The S1 motif domain of Mycobacterium tuberculosis ribonuclease E posed a problem of mixed chemistry. At this site, exposed hydrophobic side chains lay among lysines, arginines and glutamates, so an antibody Fv had to cover greasy surface without stranding charges. All structures and outcomes here were computed, and none came from an experiment.

Target sequence: GNIYLGIVQNVLPSMEAAFVDIGRGRNGVLYAGEVNWDAAGLGGADRKIEQALKPGDYVVVQVSKDPVGHKGARLTTQ

Starting Fv: VH: QVKLVESGGGVVQPGRSLRLSCEASGFTDKEYTMHWVRQAPGKGLEWVAVINFNGNRKYYADSVKGRFTISRDNSKNTVFMQMDSLRAEDTAVYYCHRLTLEDDELMEYWGQGTLVTVSS VL: DIQMTQSPSTLSASVGDRVTITCRASQSVSTYVAWYQQKAGKAPKLLIYKASTLQSGVPSRFSGSGSETDFTLTISSLQPDDVATYYCQQEDSYPYTFGQGTKVEIK

Folding the sequences together gives this model.
Amino acid sequence: GNIYLGIVQNVLPSMEAAFVDIGRGRNGVLYAGEVNWDAAGLGGADRKIEQALKPGDYVVVQVSKDPVGHKGARLTTQ
Amino acid sequence: QVKLVESGGGVVQPGRSLRLSCEASGFTDKEYTMHWVRQAPGKGLEWVAVINFNGNRKYYADSVKGRFTISRDNSKNTVFMQMDSLRAEDTAVYYCHRLTLEDDELMEYWGQGTLVTVSS
Amino acid sequence: DIQMTQSPSTLSASVGDRVTITCRASQSVSTYVAWYQQKAGKAPKLLIYKASTLQSGVPSRFSGSGSETDFTLTISSLQPDDVATYYCQQEDSYPYTFGQGTKVEIK
């Protein structure tokens, strides 16, 4: 999928996910399982979405699944 | 129209095992996080476990670590909890709690609960 | 484990009263606190997440505030439909511990 420079909008630990604005009207979703933790410099117990990302951060993301219905694009940093 | 149904509860002796299921119907989205939350009779809520949408991230309350295992089969829209070495303090109603992200919002659903009673 | 201590344990108020429930975390949890309502015999219902974000479909008389260790759920004008037990839950660190609950009654 396409690559974007996104802006983190919201971090939701209960979902282990963040909303990311990629310029498409609806936010994409970056799940913790789709984060490249090594590139983020995090290991072990520090592998939590709120440790990797804060609202306002720029992040390079790739669409791994296109938007469908009420779901925004699924994103990855892998 | 959407529905979560827990099953597999029952009465068992200490040291025995049970397997709980949380089956989803009417949902089209498989990108959900599932938590198990339990409530002993007359008591408050206790968080038990979580599994992410593809099963590669799982976490447990200290009280159940090493005894309970959460898993999922996305082809069946079902999340499981294997409960081994059951103890009296595991007696509770067990709820599955589904979370998703839709329309830039957090969406939540609960099942009705299934009762597990551990007694001699 | 992070302990969440709710106050009060039981609260009795009149219809129309402003009701305040507090929750104190044993260490900082940033803004990662949720509030749940549970009516007798039912599953819980999410009211507020991330300390102050009102869940869709929840009446606007409910609000939340706080950060770090001290959090508050407020019902601006208590209604009969609000008779329930209320729980806070921290979502900062596993295990995601609940407070012990606050039972709200109408006198």

Numbering is sequential along each chain. Antibody residues are labelled heavy or light, and the current lead began as the starting Fv.

## Step 1: CDR-H1

Heavy D29→P with T33→V was predicted to hold the target far more weakly. Proline gave up the salt bridge to target K71, while valine still packed against target M15. Heavy E31 and L101 also lost contacts with K71, suggesting a wider disturbance around that lysine.

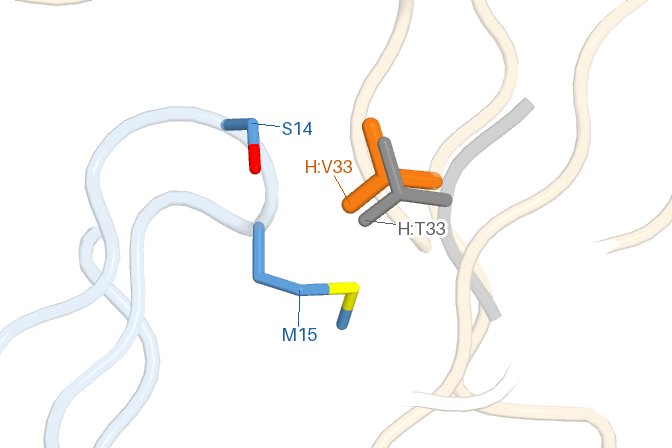
Heavy T33→V beside target S14 and M15, with the old side chain gray, the new one orange and target residues blue. Each close-up shows one of several predicted models, with close polar atoms joined by dashes; only those that persist from model to model count as bonds in the text.

## Step 2: Heavy 53 and 102

Heavy F53→V with E102→G produced much weaker predicted binding. Valine kept the ring's contact with target Y31 but not R74. Position 102 had made little contact, though glycine may have loosened CDR-H3.

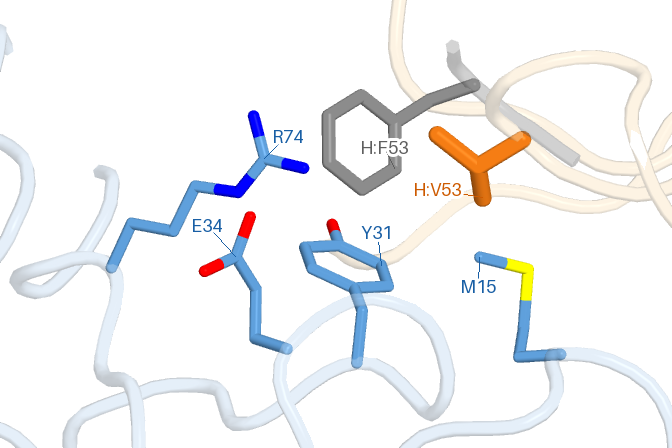
Heavy F53→V near target Y31, E34 and R74.

## Step 3: Two tyrosines and a methionine

Predicted affinity with heavy F53→Y, heavy D104→Y and light Y96→M was badly compromised. Y53 traded packing on target R74 for a hydrogen bond to E34. Y104 reached target F19 but lost a hydrogen bond to N27, and M96 lost one to the target P13 backbone. The new contacts apparently did not compensate.

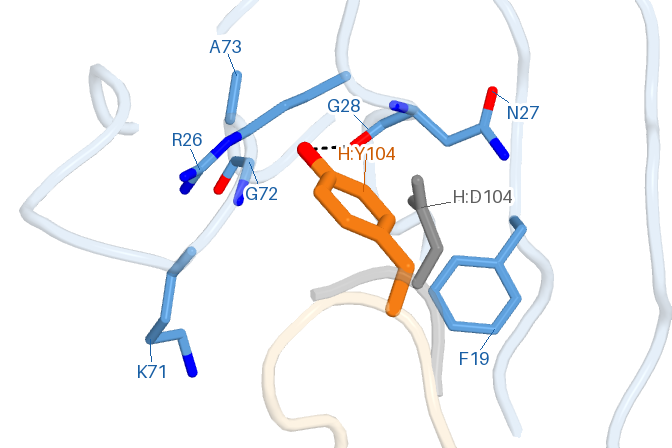
Heavy D104→Y near target F19, R26 and N27.

## Step 4: CDR-H2

With heavy F53→L and R57→K, the target was expected to be held far more weakly. No reliable complex emerged. Arginine had bridged to target E16 and hydrogen-bonded to the R47 backbone, a double role lysine might struggle to fill.

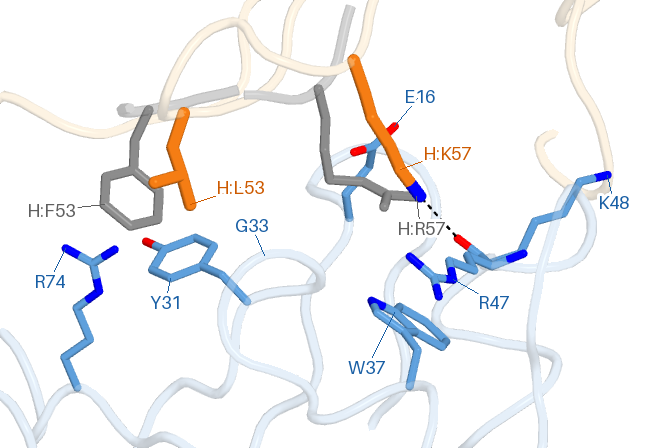
Heavy R57→K and F53→L near target E16, Y31, R47 and R74.

## Step 5: Heavy 54 and 102

What heavy N54→D with E102→W produced was tighter predicted binding, and this became the current lead. Tryptophan packed against target H70 and K71, which glutamate had only grazed, and heavy T100 gained a hydrogen bond to K71. D54 made no lasting contact, so the indole seemed the likelier contributor.

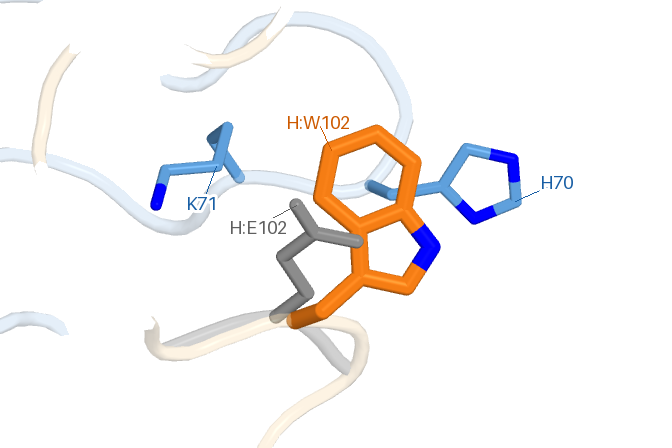
Heavy E102→W beside target H70 and K71.

## Step 6: Moving aromatic bulk

Modelled affinity fell sharply with heavy L99→F, heavy L106→F and light Y32→G. Both phenylalanines kept the leucines' contacts around target M15, and F106 added L12. Glycine, however, abandoned target V11, P13 and E50, plausibly the larger cost.

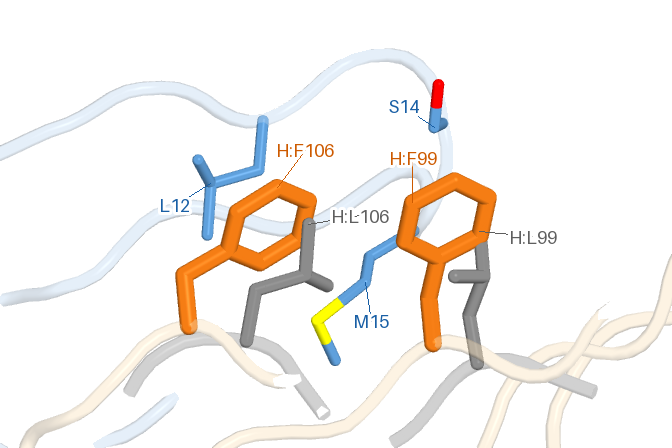
Heavy L99→F and L106→F near target L12, S14 and M15.

## Step 7: Beta-branching in CDR-H3

Heavy L101→I, D104→T and E105→V together predicted a far weaker hold. Isoleucine lost target V29, threonine lost the hydrogen bond to the N27 backbone, and valine made no steady contact. Heavy W102 also slipped off target K71, as though the branched residues had reshaped the loop.

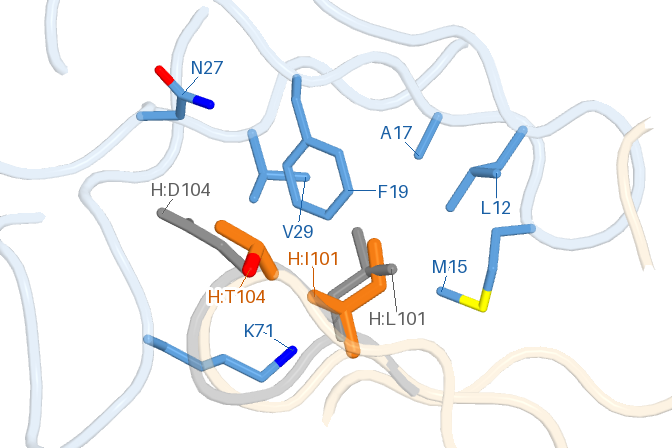
Heavy L101→I and D104→T near target F19, N27 and V29.

## Step 8: Small polar side chains

Heavy T100→D with light D92→S and S93→T produced weaker computed binding. Aspartate lost threonine's hydrogen bond to target K71 without forming a salt bridge. Both light positions stayed peripheral, although hydrogen bonds to the target N27 and P13 backbones disappeared elsewhere.

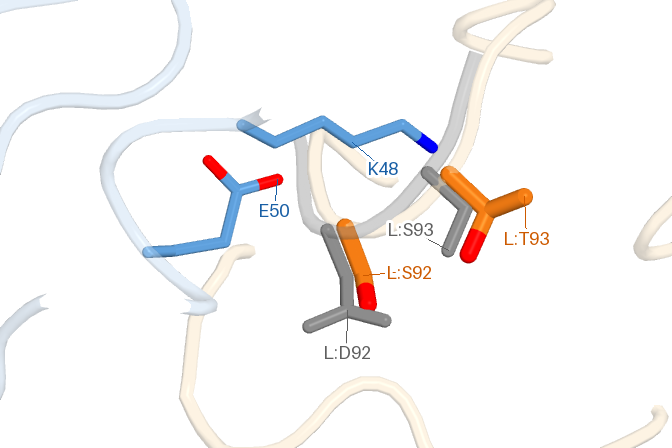
Light D92→S and S93→T near target K48 and E50.

## Step 9: Three hydrophobic replacements

Predicted affinity was compromised by heavy E105→F with light D92→L and Y96→L. F105 and L92 found almost nothing to bury themselves against. L96 lost both the tyrosine's packing and its hydrogen bond at target P13, the clearest local cost.

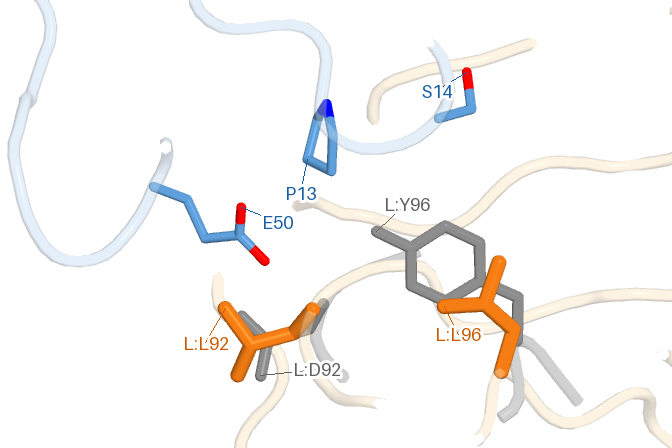
Light D92→L and Y96→L near target P13, S14 and E50.

## Step 10: Heavy 29 and 53, light 32

With heavy D29→L, heavy F53→W and light Y32→Q, the expected hold was far weaker. The Fv could not be placed confidently. The mutations removed the charge paired with target K71 and the ring against P13, and added bulk beside Y31; any might have mattered.

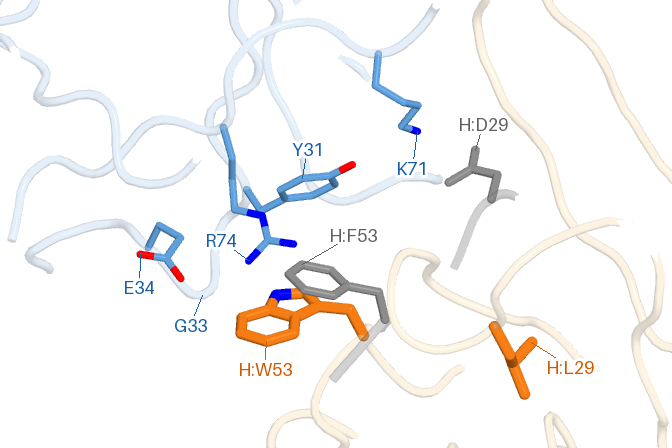
Heavy F53→W and D29→L, laid onto the earlier design's pose, near target Y31, K71 and R74.

## Step 11: Heavy 101 and 104, light 32

Heavy L101→N and D104→K with light Y32→W gave much weaker predicted binding. Again there was no trustworthy pose. Asparagine may have covered target F19 and V29 poorly, and lysine would have brought positive charge near R26.

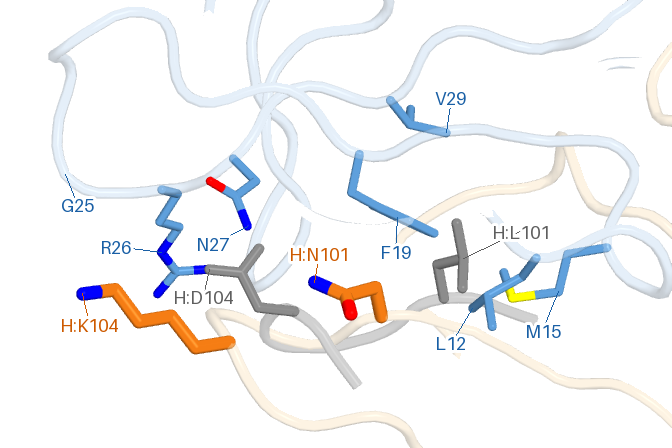
Heavy L101→N and D104→K near target F19, R26, N27 and V29.

## Step 12: Heavy 31 and 53, light 92

Modelled affinity declined with heavy E31→D, heavy F53→H and light D92→N. The shorter acid kept its salt bridge to target R74 but lost K65, Y31 and K71, suggesting that reach mattered. Histidine still packed on Y31 and hydrogen-bonded to R74, while N92 remained marginal.

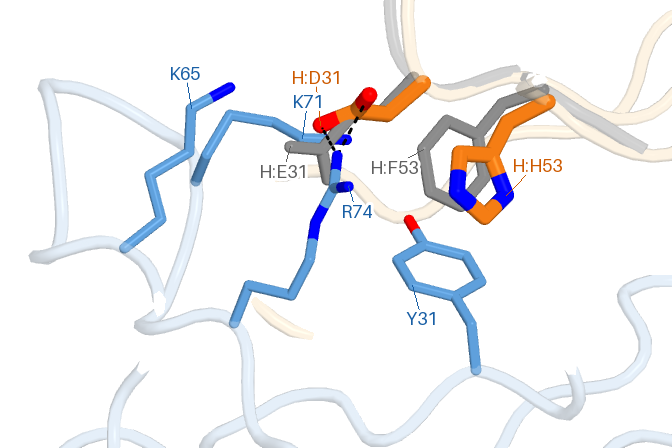
Heavy E31→D and F53→H near target Y31, K65, K71 and R74.

## Step 13: Heavy 53 and 101, light 92

Heavy F53→V and L101→E with light D92→S were predicted to hold the target more tightly, and became the current lead. Glutamate gave up target M15 but still covered F19 and V29, adding a salt bridge to R26 and a hydrogen bond to the G72 backbone. Valine stayed on target Y31 and left R74, which now paired with heavy D54. S92 made little contact. V53 and S92 had each appeared in a weaker variant, which pointed to E101 or the new context.

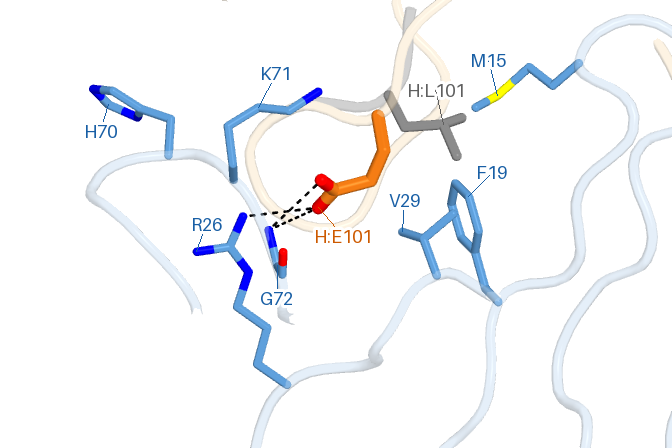
Heavy L101→E among target F19, R26, V29, K71 and G72.

## Step 14: Heavy 53 and 54, light 49

What heavy V53→L and D54→T with light Y49→F produced was far weaker predicted binding. No convincing pose remained. Threonine could not sustain the salt bridge to target R74, though the larger leucine beside Y31 or the missing hydroxyl near L12 might also have contributed.

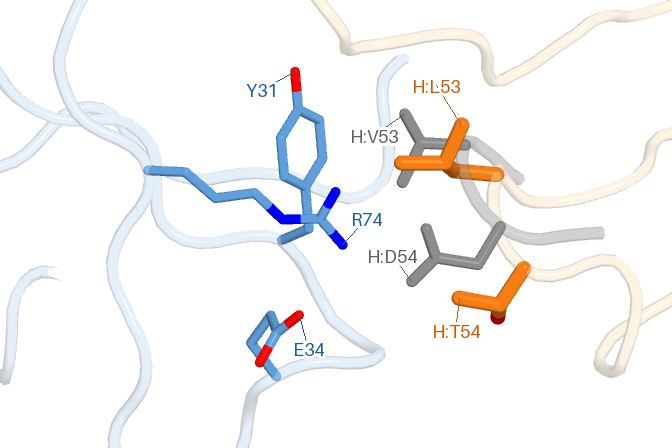
Heavy D54→T and V53→L, laid onto the earlier design's pose, near target Y31, E34 and R74.

## Step 15: Heavy 33, light 50 and 96

Predicted affinity improved with heavy T33→V, light K50→M and light Y96→F, all carried into the current lead. Valine still packed on target M15, and the ring at 96 shifted from S14 to P13. Hydrogen bonds to the M15 backbone and N10 were lost, so the contacts did not readily explain the gain; burying fewer polar groups may have helped. V33's success here also cast suspicion on the proline in step 1.

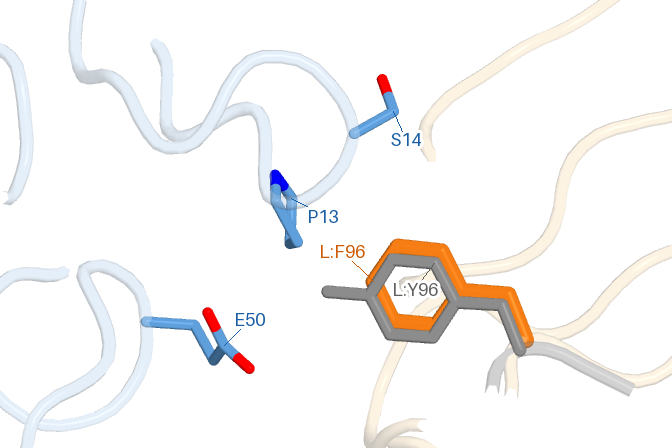
Light Y96→F near target P13 and S14.

## Step 16: Heavy 59 and light 91

With heavy Y59→G and light E91→N, the target was expected to be held more weakly. Glycine lost only glancing contacts with target E16 and R47, and asparagine gained packing on S14. Contacts offered little explanation, though the tyrosine may have supported CDR-H2.

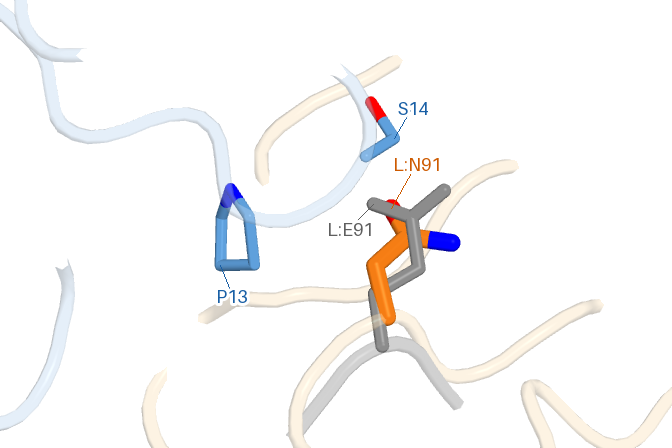
Light E91→N beside target P13 and S14.

## What the site asked for

The best design came from step 15 and was predicted to bind far better than the start, with a confidently modelled interface. It carried heavy T33→V, F53→V, N54→D, L101→E and E102→W, and light K50→M, D92→S and Y96→F.

Final Fv: VH: QVKLVESGGGVVQPGRSLRLSCEASGFTDKEYVMHWVRQAPGKGLEWVAVINVDGNRKYYADSVKGRFTISRDNSKNTVFMQMDSLRAEDTAVYYCHRLTEWDDELMEYWGQGTLVTVSS VL: DIQMTQSPSTLSASVGDRVTITCRASQSVSTYVAWYQQKAGKAPKLLIYMASTLQSGVPSRFSGSGSETDFTLTISSLQPDDVATYYCQQESSYPFTFGQGTKVEIK

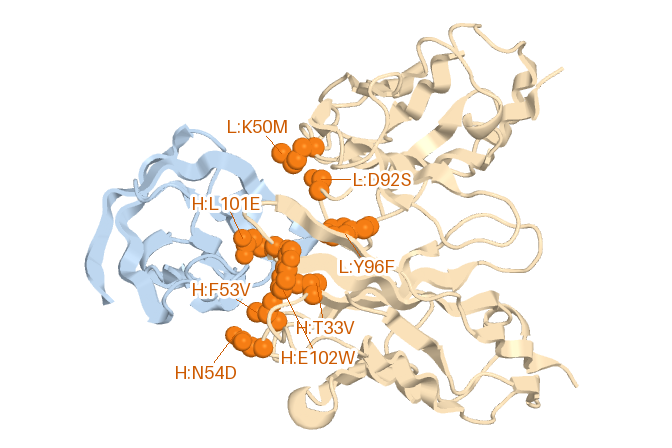
The whole final complex, with the target pale blue, the Fv pale orange and side chains differing from the start as orange spheres.

Because mutations always came in groups, individual preferences remained inferences. The predictions favored nonpolar cover for target L12, P13 and M15, supplied by heavy V33, L99 and L106 and light Y32, Y49 and F96. Around it they favored matched charges: heavy D29 for target K71, E31 for K65 and R74, D54 for R74, and R57 for E16. In heavy CDR-H3 they favored a long acid at 101 spanning target F19 and R26, tryptophan at 102 against H70 and K71, and the hydrogen bonds of T100, D103 and D104.

They disfavored variants that replaced heavy D29, heavy D104 or light Y32, shortened heavy E31, or put leucine or tryptophan at heavy 53. Stripping the ring from light 96 also accompanied weaker predicted binding, as did adding hydrophobic bulk where it had little to pack against.